# Side-chain changes in a minibinder against a twin-arginine translocation signal domain-containing protein

The target was a twin-arginine translocation signal domain-containing protein, or possibly one domain of it.

Target sequence: MYRRRFLGMTACVAGLAGCIGESDRELYFHEGDPFIGFADMDNFSGTVRIVPSCRDEAVEVSITDGQPNESIPYVREELGEECSFEISIDNEHAKSVHIRGTEYGGVGIDEDGEVTMAIEII

Starting binder sequence: QPHIYLTPAQALALVEANPENEEALRALARIILRNKYEAEGEDRERYQHAIDVIFSYLVRIEKRQ

Folding the sequences together gives this model.
């Protein structure tokens, strides 16, 4: 189906090959690639809650002495997908972050529960 | 521009040689993500490990600022 597209350029797509979505060939993130991941958690112990804007379910991850019991589950389902995350530590809001379609973010947590983000544009 | 290709072992070695060099780490992240995009199976996991190490170093650098 050469006409598949995602948004608001209906008239453009209907009559034109390569008008939408077909012009970009630089694809470094594909389906299954994460938005964010745990990076450096020192010796932190506690609960991290992450609420995504792009999915219906939040996650709670238990961390013991810097070791999370699971990875952050949010992965891209389409090219260029963006998502914002609200990160809480032990039920207290700690950080809001937006991850663009060309970005990946490392989540750091220190012993006091302060969140640091390192984000790279690719 | 030619794409820089690193094997997973070369990628990790270069990352570990630059634990406090933010510019080098950010450049390596871009190169390694591009290599990961083309990789399959076990190699994708090895590239991801190198990326995880990069972001551990980048977070440590950010914490010191």
């Amino acid at each position: 189906m050469y006409r598949r597209r995602f948004l608001g350029m209906t008239a453009c797509v209907a009559g034109l090959a390569g008008c939408i979505g077909e012009s970009d060939r630089e694809l470094y993130f594909h389906e299954g690639d994460p938005f964010i991941g745990f990076a450096d958690m020192d010796n932190f112990s506690g609960t991290v809650r992450i609420v995504p804007s792009c999915r219906d379910e939040a996650v709670e991850v238990s961390i013991t002495d810097g070791q999370p019991n699971e990875s952050i589950p949010y992965v891209r389902e389409e090219l260029g997908e963006e998502c914002s995350f609200e990160i809480s530590i032990d039920n207290e809001h700690a950080k809001s972050v937006h991850i663009r379609g060309t970005e990946y973010g490392g989540v750091g947590i220190d012993e006091d529960g302060e969140v640091t983000m390192a984000i790279e544009i690719i | 521009q030619p794409h820089i290709y690193l094997t997973p072992a070369q990628a990790l070695a270069l990352v570990e040689a630059n634990p406090e060099n933010e510019e080098a780490l950010r450049a390596l992240a871009r190169i390694i993500l591009r290599n990961k995009y083309e990789a399959e199976g076990e190699d994708r996991e090895r590239y991801q490990h190198a990326i995880d190490v990069i972001f551990s170093y980048l977070v440590r650098i950010e914490k010191r600022q």

All structures and binding outcomes here are computed predictions, with no affinity measurements behind them.

Trial 1. The change p.Lys63Ser replaced a helix 3 lysine that formed salt bridges with target Asp40 and Asp42, hydrogen-bonded to the backbone of Asp40 and Ile109, and lay against Asp110 and Thr116. With this change, the binder was expected to bind far less tightly than the incumbent, the starting design. No reliable pose emerged. Serine probably lacked both the reach and the positive charge that this acidic patch called for.

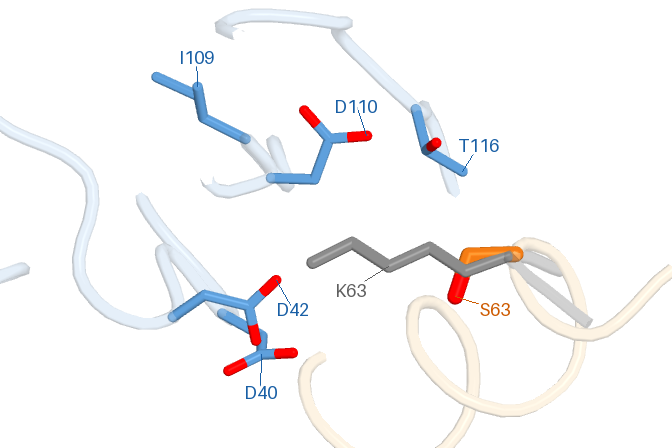
Close-up of p.Lys63Ser laid onto the earlier pose, with the old side chain gray, the new one orange, and target Asp40, Asp42, Ile109, Asp110 and Thr116 blue. The close-ups each come from a single predicted structure, whose polar contacts are dashed; the text follows the consensus of the predictions, so the two can differ.

Trial 2. One helical turn earlier, p.Arg60Asn removed an arginine that formed a salt bridge with target Asp40. With asparagine in place, predicted engagement of the target was far worse than the incumbent's. The variant could not be placed with confidence. A short, neutral amide was presumably a poor substitute for the charge pair.

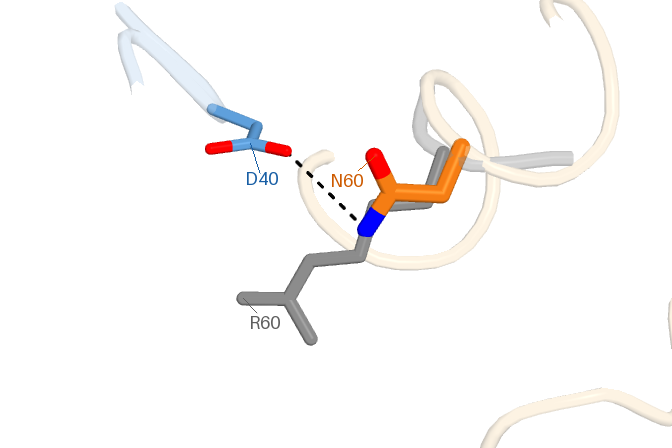
Close-up of p.Arg60Asn with target Asp40.

Trial 3. The change p.Asp52Lys reversed the charge of a helix 3 residue that only grazed target Tyr104. In summary, it was a predicted setback. The lysine brushed target Phe38 instead and found no acidic partner. Such marginal contacts did not explain the loss.

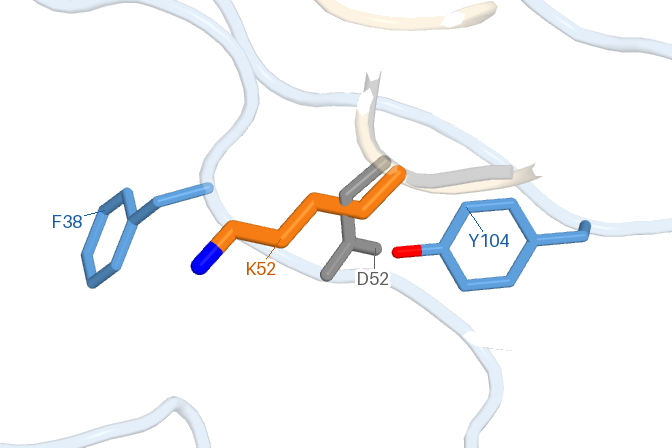
Close-up of p.Asp52Lys with target Phe38 and Tyr104.

Trial 4. The change p.His3Phe altered a loop residue near the binder's N-terminus that had no consistent contact with the target. Introducing it left predicted binding about steady, and the incumbent was retained. The phenylalanine also stayed clear of the target, which probably explained the indifference.

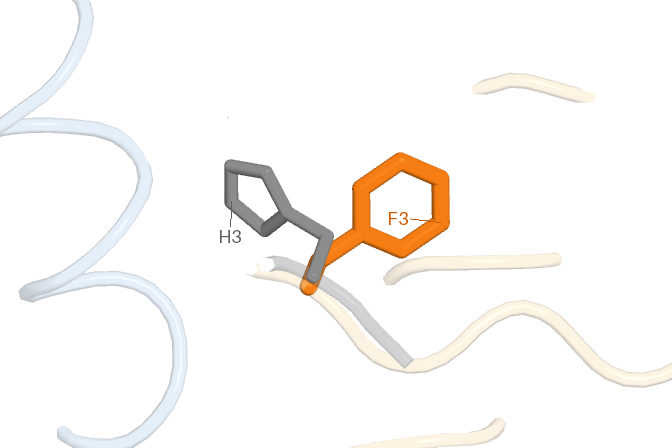
Close-up of p.His3Phe, with the old binder laid onto the new pose and no target residue near enough to be drawn.

Trial 5. In helix 3, p.Val59Tyr replaced a valine that rested against target Ala39, Gly108 and Thr116. The change seemed to hurt predicted binding severely. The modelled complex had no dependable pose. These small target residues probably let the helix approach closely, leaving room for valine but not for a phenol ring.

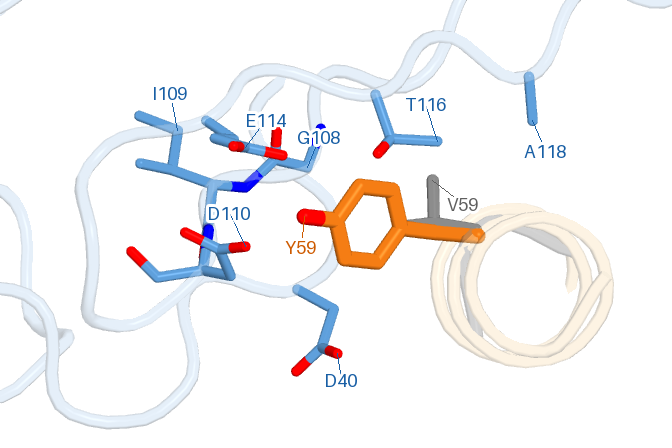
Close-up of p.Val59Tyr laid onto the earlier pose, with target residues including Asp40, Gly108, Asp110, Thr116 and Ala118.

Trial 6. The change p.Phe55Trp enlarged a helix 3 ring that lay across target Tyr104, Gly106, Ala118, Ile119 and Glu120. With tryptophan, the binder was expected to bind less tightly than the incumbent. The indole kept Tyr104, Gly106 and Glu120 but lost Ala118 and Ile119. The pose shifted, moving binder Val59 from target Gly108 to Gly106 and letting binder Tyr37 hydrogen-bond to target Asp33. The larger ring apparently fitted this strand surface less well.

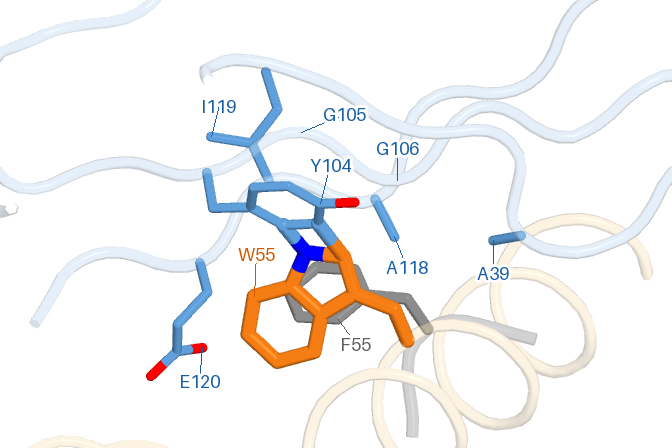
Close-up of p.Phe55Trp with target residues including Tyr104, Gly106, Ala118, Ile119 and Glu120.

Trial 7. The change p.Arg44Ser shortened a helix 3 residue that formed a salt bridge with target Asp33. With serine in place, the target was predicted to be engaged worse than by the incumbent. Serine made no lasting contact, and the binder shifted. Its Tyr37 gained a hydrogen bond to target Asp33, while its Phe55 lost target Gly106 and Ile119. The loss could have reflected side-chain size as well as charge, which this trial did not separate.

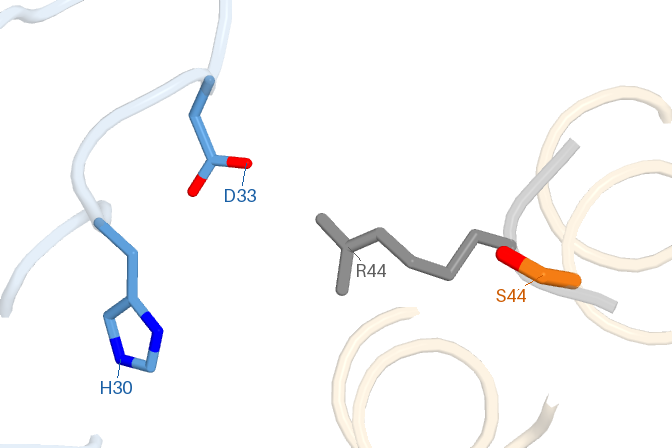
Close-up of p.Arg44Ser with target His30 and Asp33.

Trial 8. In helix 2, p.Leu33Tyr replaced a leucine that contacted target Phe29 and Ile122. Overall, it was a predicted improvement, and the variant became the incumbent. Tyrosine kept both partners and also reached target Tyr104. Binder Tyr37 gained contact with target Phe29 and a backbone hydrogen bond to His30, although binder Phe55 lost Ile119. The ring probably helped by spanning the gap between the target's loop and strand aromatics.

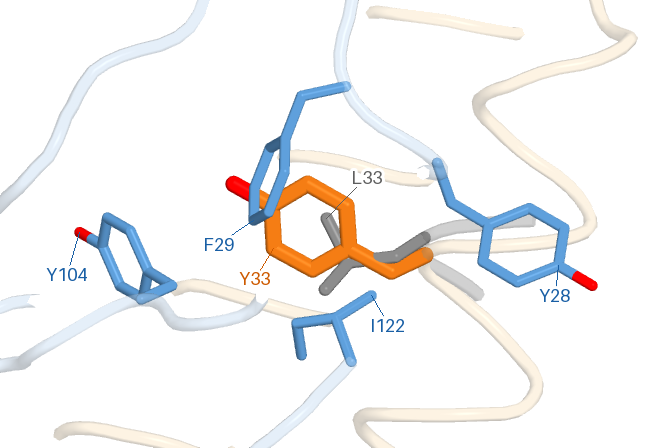
Close-up of p.Leu33Tyr with target Tyr28, Phe29, Tyr104 and Ile122.

Trial 9. The change p.Tyr37Phe removed the hydroxyl from a helix 2 residue that lay against target Tyr28, Phe29 and His30 and made a backbone hydrogen bond to His30. Introducing it gave tighter predicted binding, and it was carried forward with Tyr33. Phenylalanine preserved all these interactions, while binder Lys63 lost contact with target Thr116. The contacts did not explain the gain, though shedding an unpaired hydroxyl may have made the ring easier to bury.

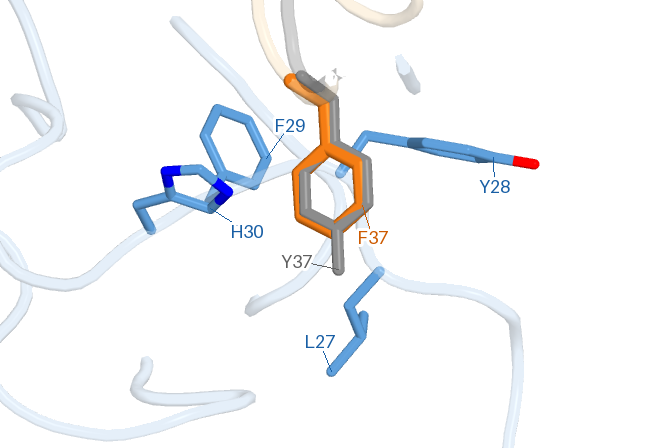
Close-up of p.Tyr37Phe with target Leu27, Tyr28, Phe29 and His30.

Trial 10. The change p.Phe37Trp enlarged the same ring, which sat against target Tyr28, Phe29 and His30. It appeared to hurt predicted binding relative to the incumbent. Tryptophan touched and hydrogen-bonded to His30 but lost Tyr28 and Phe29. Binder Lys36 also lost its salt bridge with target Asp33, although Lys63 regained Thr116. The indole was probably too bulky to settle where the smaller ring had.

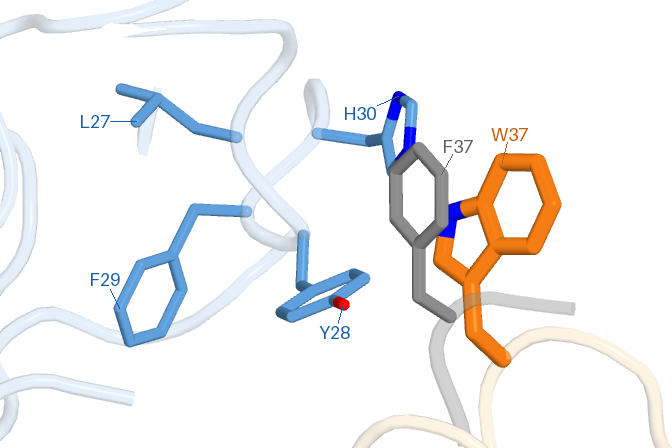
Close-up of p.Phe37Trp with target Leu27, Tyr28, Phe29 and His30.

Trial 11. The change p.Phe37Ser replaced the ring facing target Tyr28, Phe29 and His30 with a small polar group. With serine, the binder was expected to bind much less tightly than the incumbent. Position 37 no longer held any stable contact, and binder Arg30 lost target Ile122. Together with the tyrosine and tryptophan results, this suggested that the loop needed a nonpolar surface about the size of a phenyl ring.

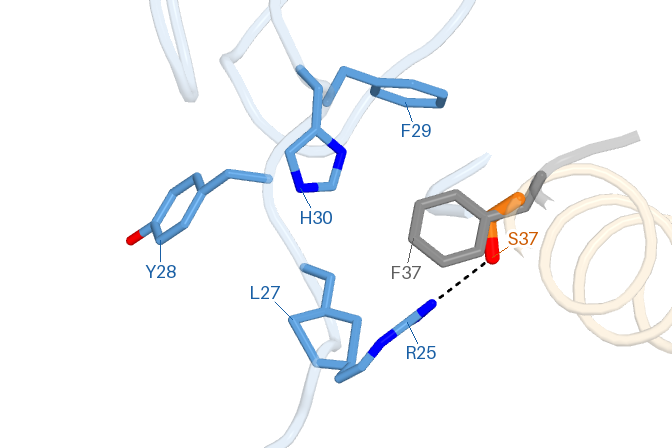
Close-up of p.Phe37Ser with target Arg25, Leu27, Tyr28, Phe29 and His30.

Trial 12. The change p.Arg60Trp replaced the helix 3 arginine that, in the incumbent, both leaned on target Asp40 and formed a salt bridge with it. With tryptophan in place, modelled engagement was far worse. The indole only skimmed Asp40, and binder Lys63 lost its hydrogen bond to that residue's backbone. New contacts from binder Ser56 to Asp40, and from Val59 and Lys63 to Thr116, did not compensate. Bulk apparently could not replace positive charge here.

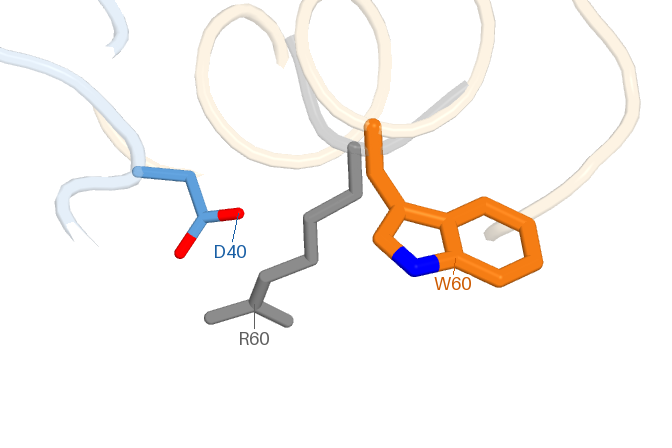
Close-up of p.Arg60Trp with target Asp40.

Trial 13. The change p.Arg60Asn again removed the arginine paired with target Asp40, this time in a binder carrying p.Leu33Tyr/Tyr37Phe. In sum, it was a predicted setback against the incumbent, though a smaller one than in trial 2. Asparagine touched and hydrogen-bonded to Asp40, and binder Ser56 gained a hydrogen bond to the Asp40 backbone. The improved helix 2 contacts may have kept the binder in place, but neutral hydrogen bonds seemed to be worth less than the salt bridge.

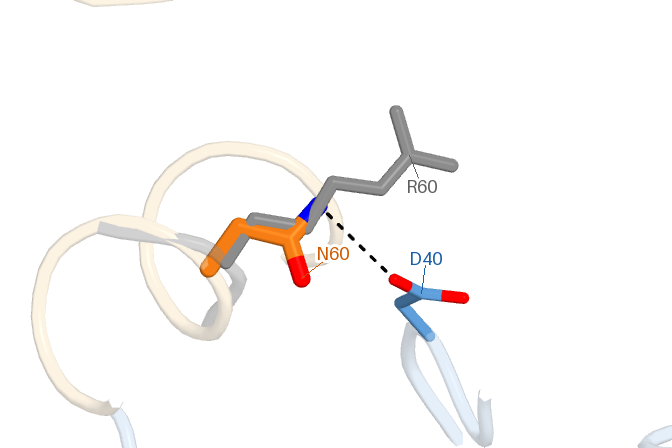
Close-up of p.Arg60Asn with target Asp40.

Trial 14. The change p.Tyr33Glu put an acid in place of the helix 2 ring that contacted target Phe29, Tyr104 and Ile122. Introducing it gave far looser predicted binding than the incumbent's. The glutamate lost those contacts and lay close to the similarly charged target Asp33. Binder Arg30 lost its close fit against target Glu120, Ile121 and Ile122, while binder Phe37 picked up target Tyr2 and Arg3. Charge repulsion and the loss of hydrophobic contact probably both contributed.

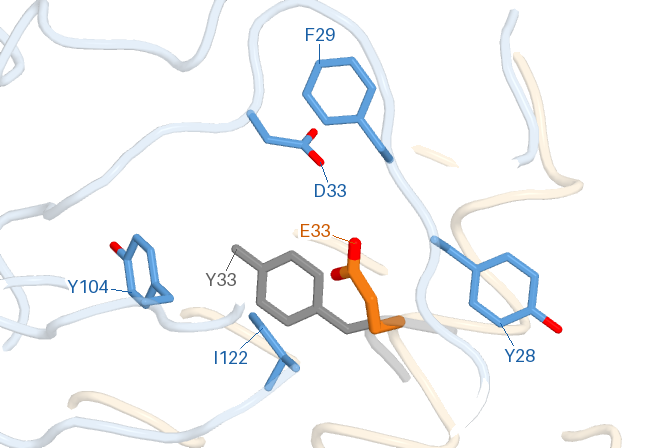
Close-up of p.Tyr33Glu with target Tyr28, Phe29, Asp33, Tyr104 and Ile122.

Trial 15. The change p.Arg44Leu replaced the helix 3 arginine that, in the incumbent, lay against target His30, hydrogen-bonded to it and formed a salt bridge with Asp33. It seemed to matter little for predicted binding and was not carried forward. Leucine made only glancing contact with His30, and binder Lys63 regained target Thr116. The salt bridge was thus apparently dispensable in this design. Leucine's greater bulk or helix propensity might explain the contrast with serine, but serine was tested before positions 33 and 37 had changed.

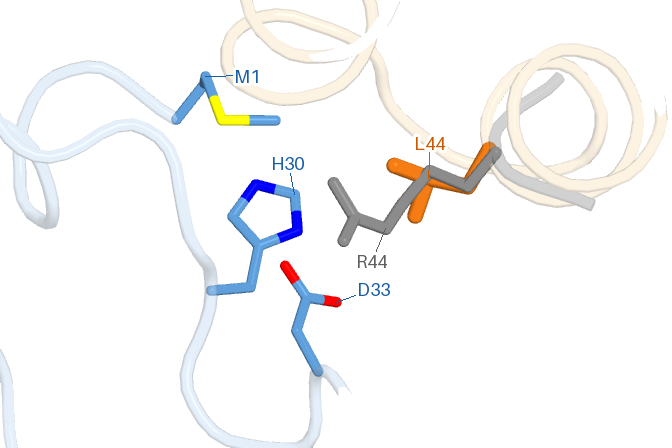
Close-up of p.Arg44Leu with target Met1, His30 and Asp33.

Trial 16. In helix 2, p.Lys36Arg exchanged a lysine that formed a salt bridge with target Asp33 for another basic residue. With arginine, the binder was expected to bind more tightly, and the variant became the incumbent. The salt bridge persisted, while binder Arg30 lost its close fit against target Glu120 and Ile122, and binder Val59 lost a contact with Asp40. These contacts did not account for the gain, although the guanidinium group may have paired with the carboxylate in a better geometry.

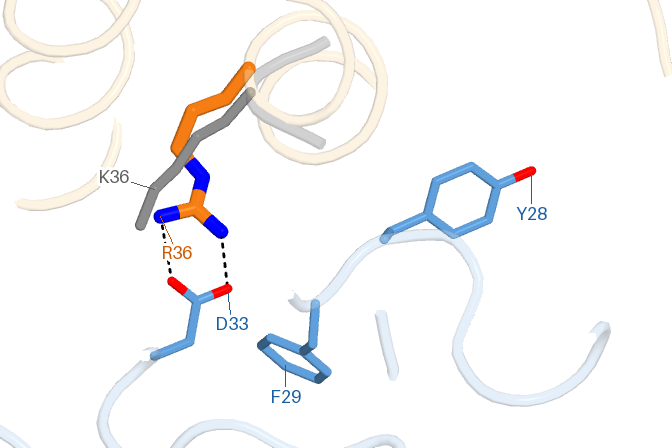
Close-up of p.Lys36Arg with target Tyr28, Phe29 and Asp33.

The best design overall carried p.Leu33Tyr/Lys36Arg/Tyr37Phe. It had a confidently modelled interface and was predicted to bind far better than the starting design.

Final binder sequence: QPHIYLTPAQALALVEANPENEEALRALARIIYRNRFEAEGEDRERYQHAIDVIFSYLVRIEKRQ

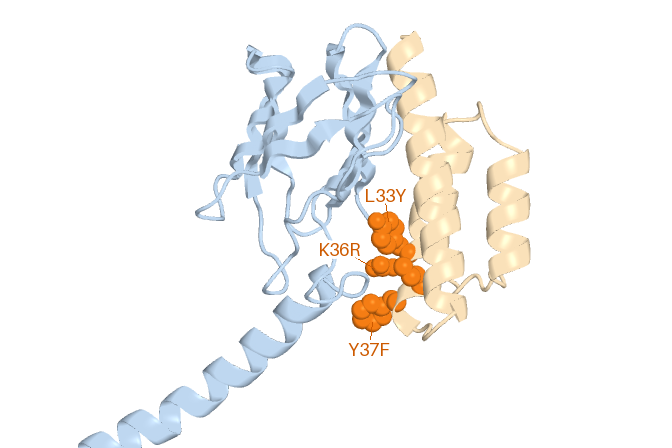
The final complex, with the target pale blue, the binder pale orange and the side chains changed by p.Leu33Tyr/Lys36Arg/Tyr37Phe as orange spheres.

The predictions favored a binder with closely fitted nonpolar side chains flanked by positive charges. On helix 2, they favored tyrosine at position 33, spanning target Phe29, Tyr104 and Ile122, and phenylalanine at 37, against the Tyr28 to His30 loop. On helix 3, they favored Phe55 over target Tyr104, Gly106 and Ala118, and the compact Val59 against Ala39 and Gly108.

The target's acidic residues were best met by binder Arg36 at Asp33, Arg60 at Asp40, and Lys63 at Asp40 and Asp42. Binder Arg26 and Arg30 paired with target Glu120, and Arg34 and Glu62 touched Tyr28 and Thr116 respectively, but none of these was varied. Binder position 44 tolerated leucine in the improved design, and position 3 lay outside the interface.

The predictions argued against tryptophan at binder positions 37 and 55, tyrosine at 59, serine at 37 or 44, and lysine at 52. Above all, they disfavored an acid at binder position 33 and the loss of the long, basic side chains at 60 and 63.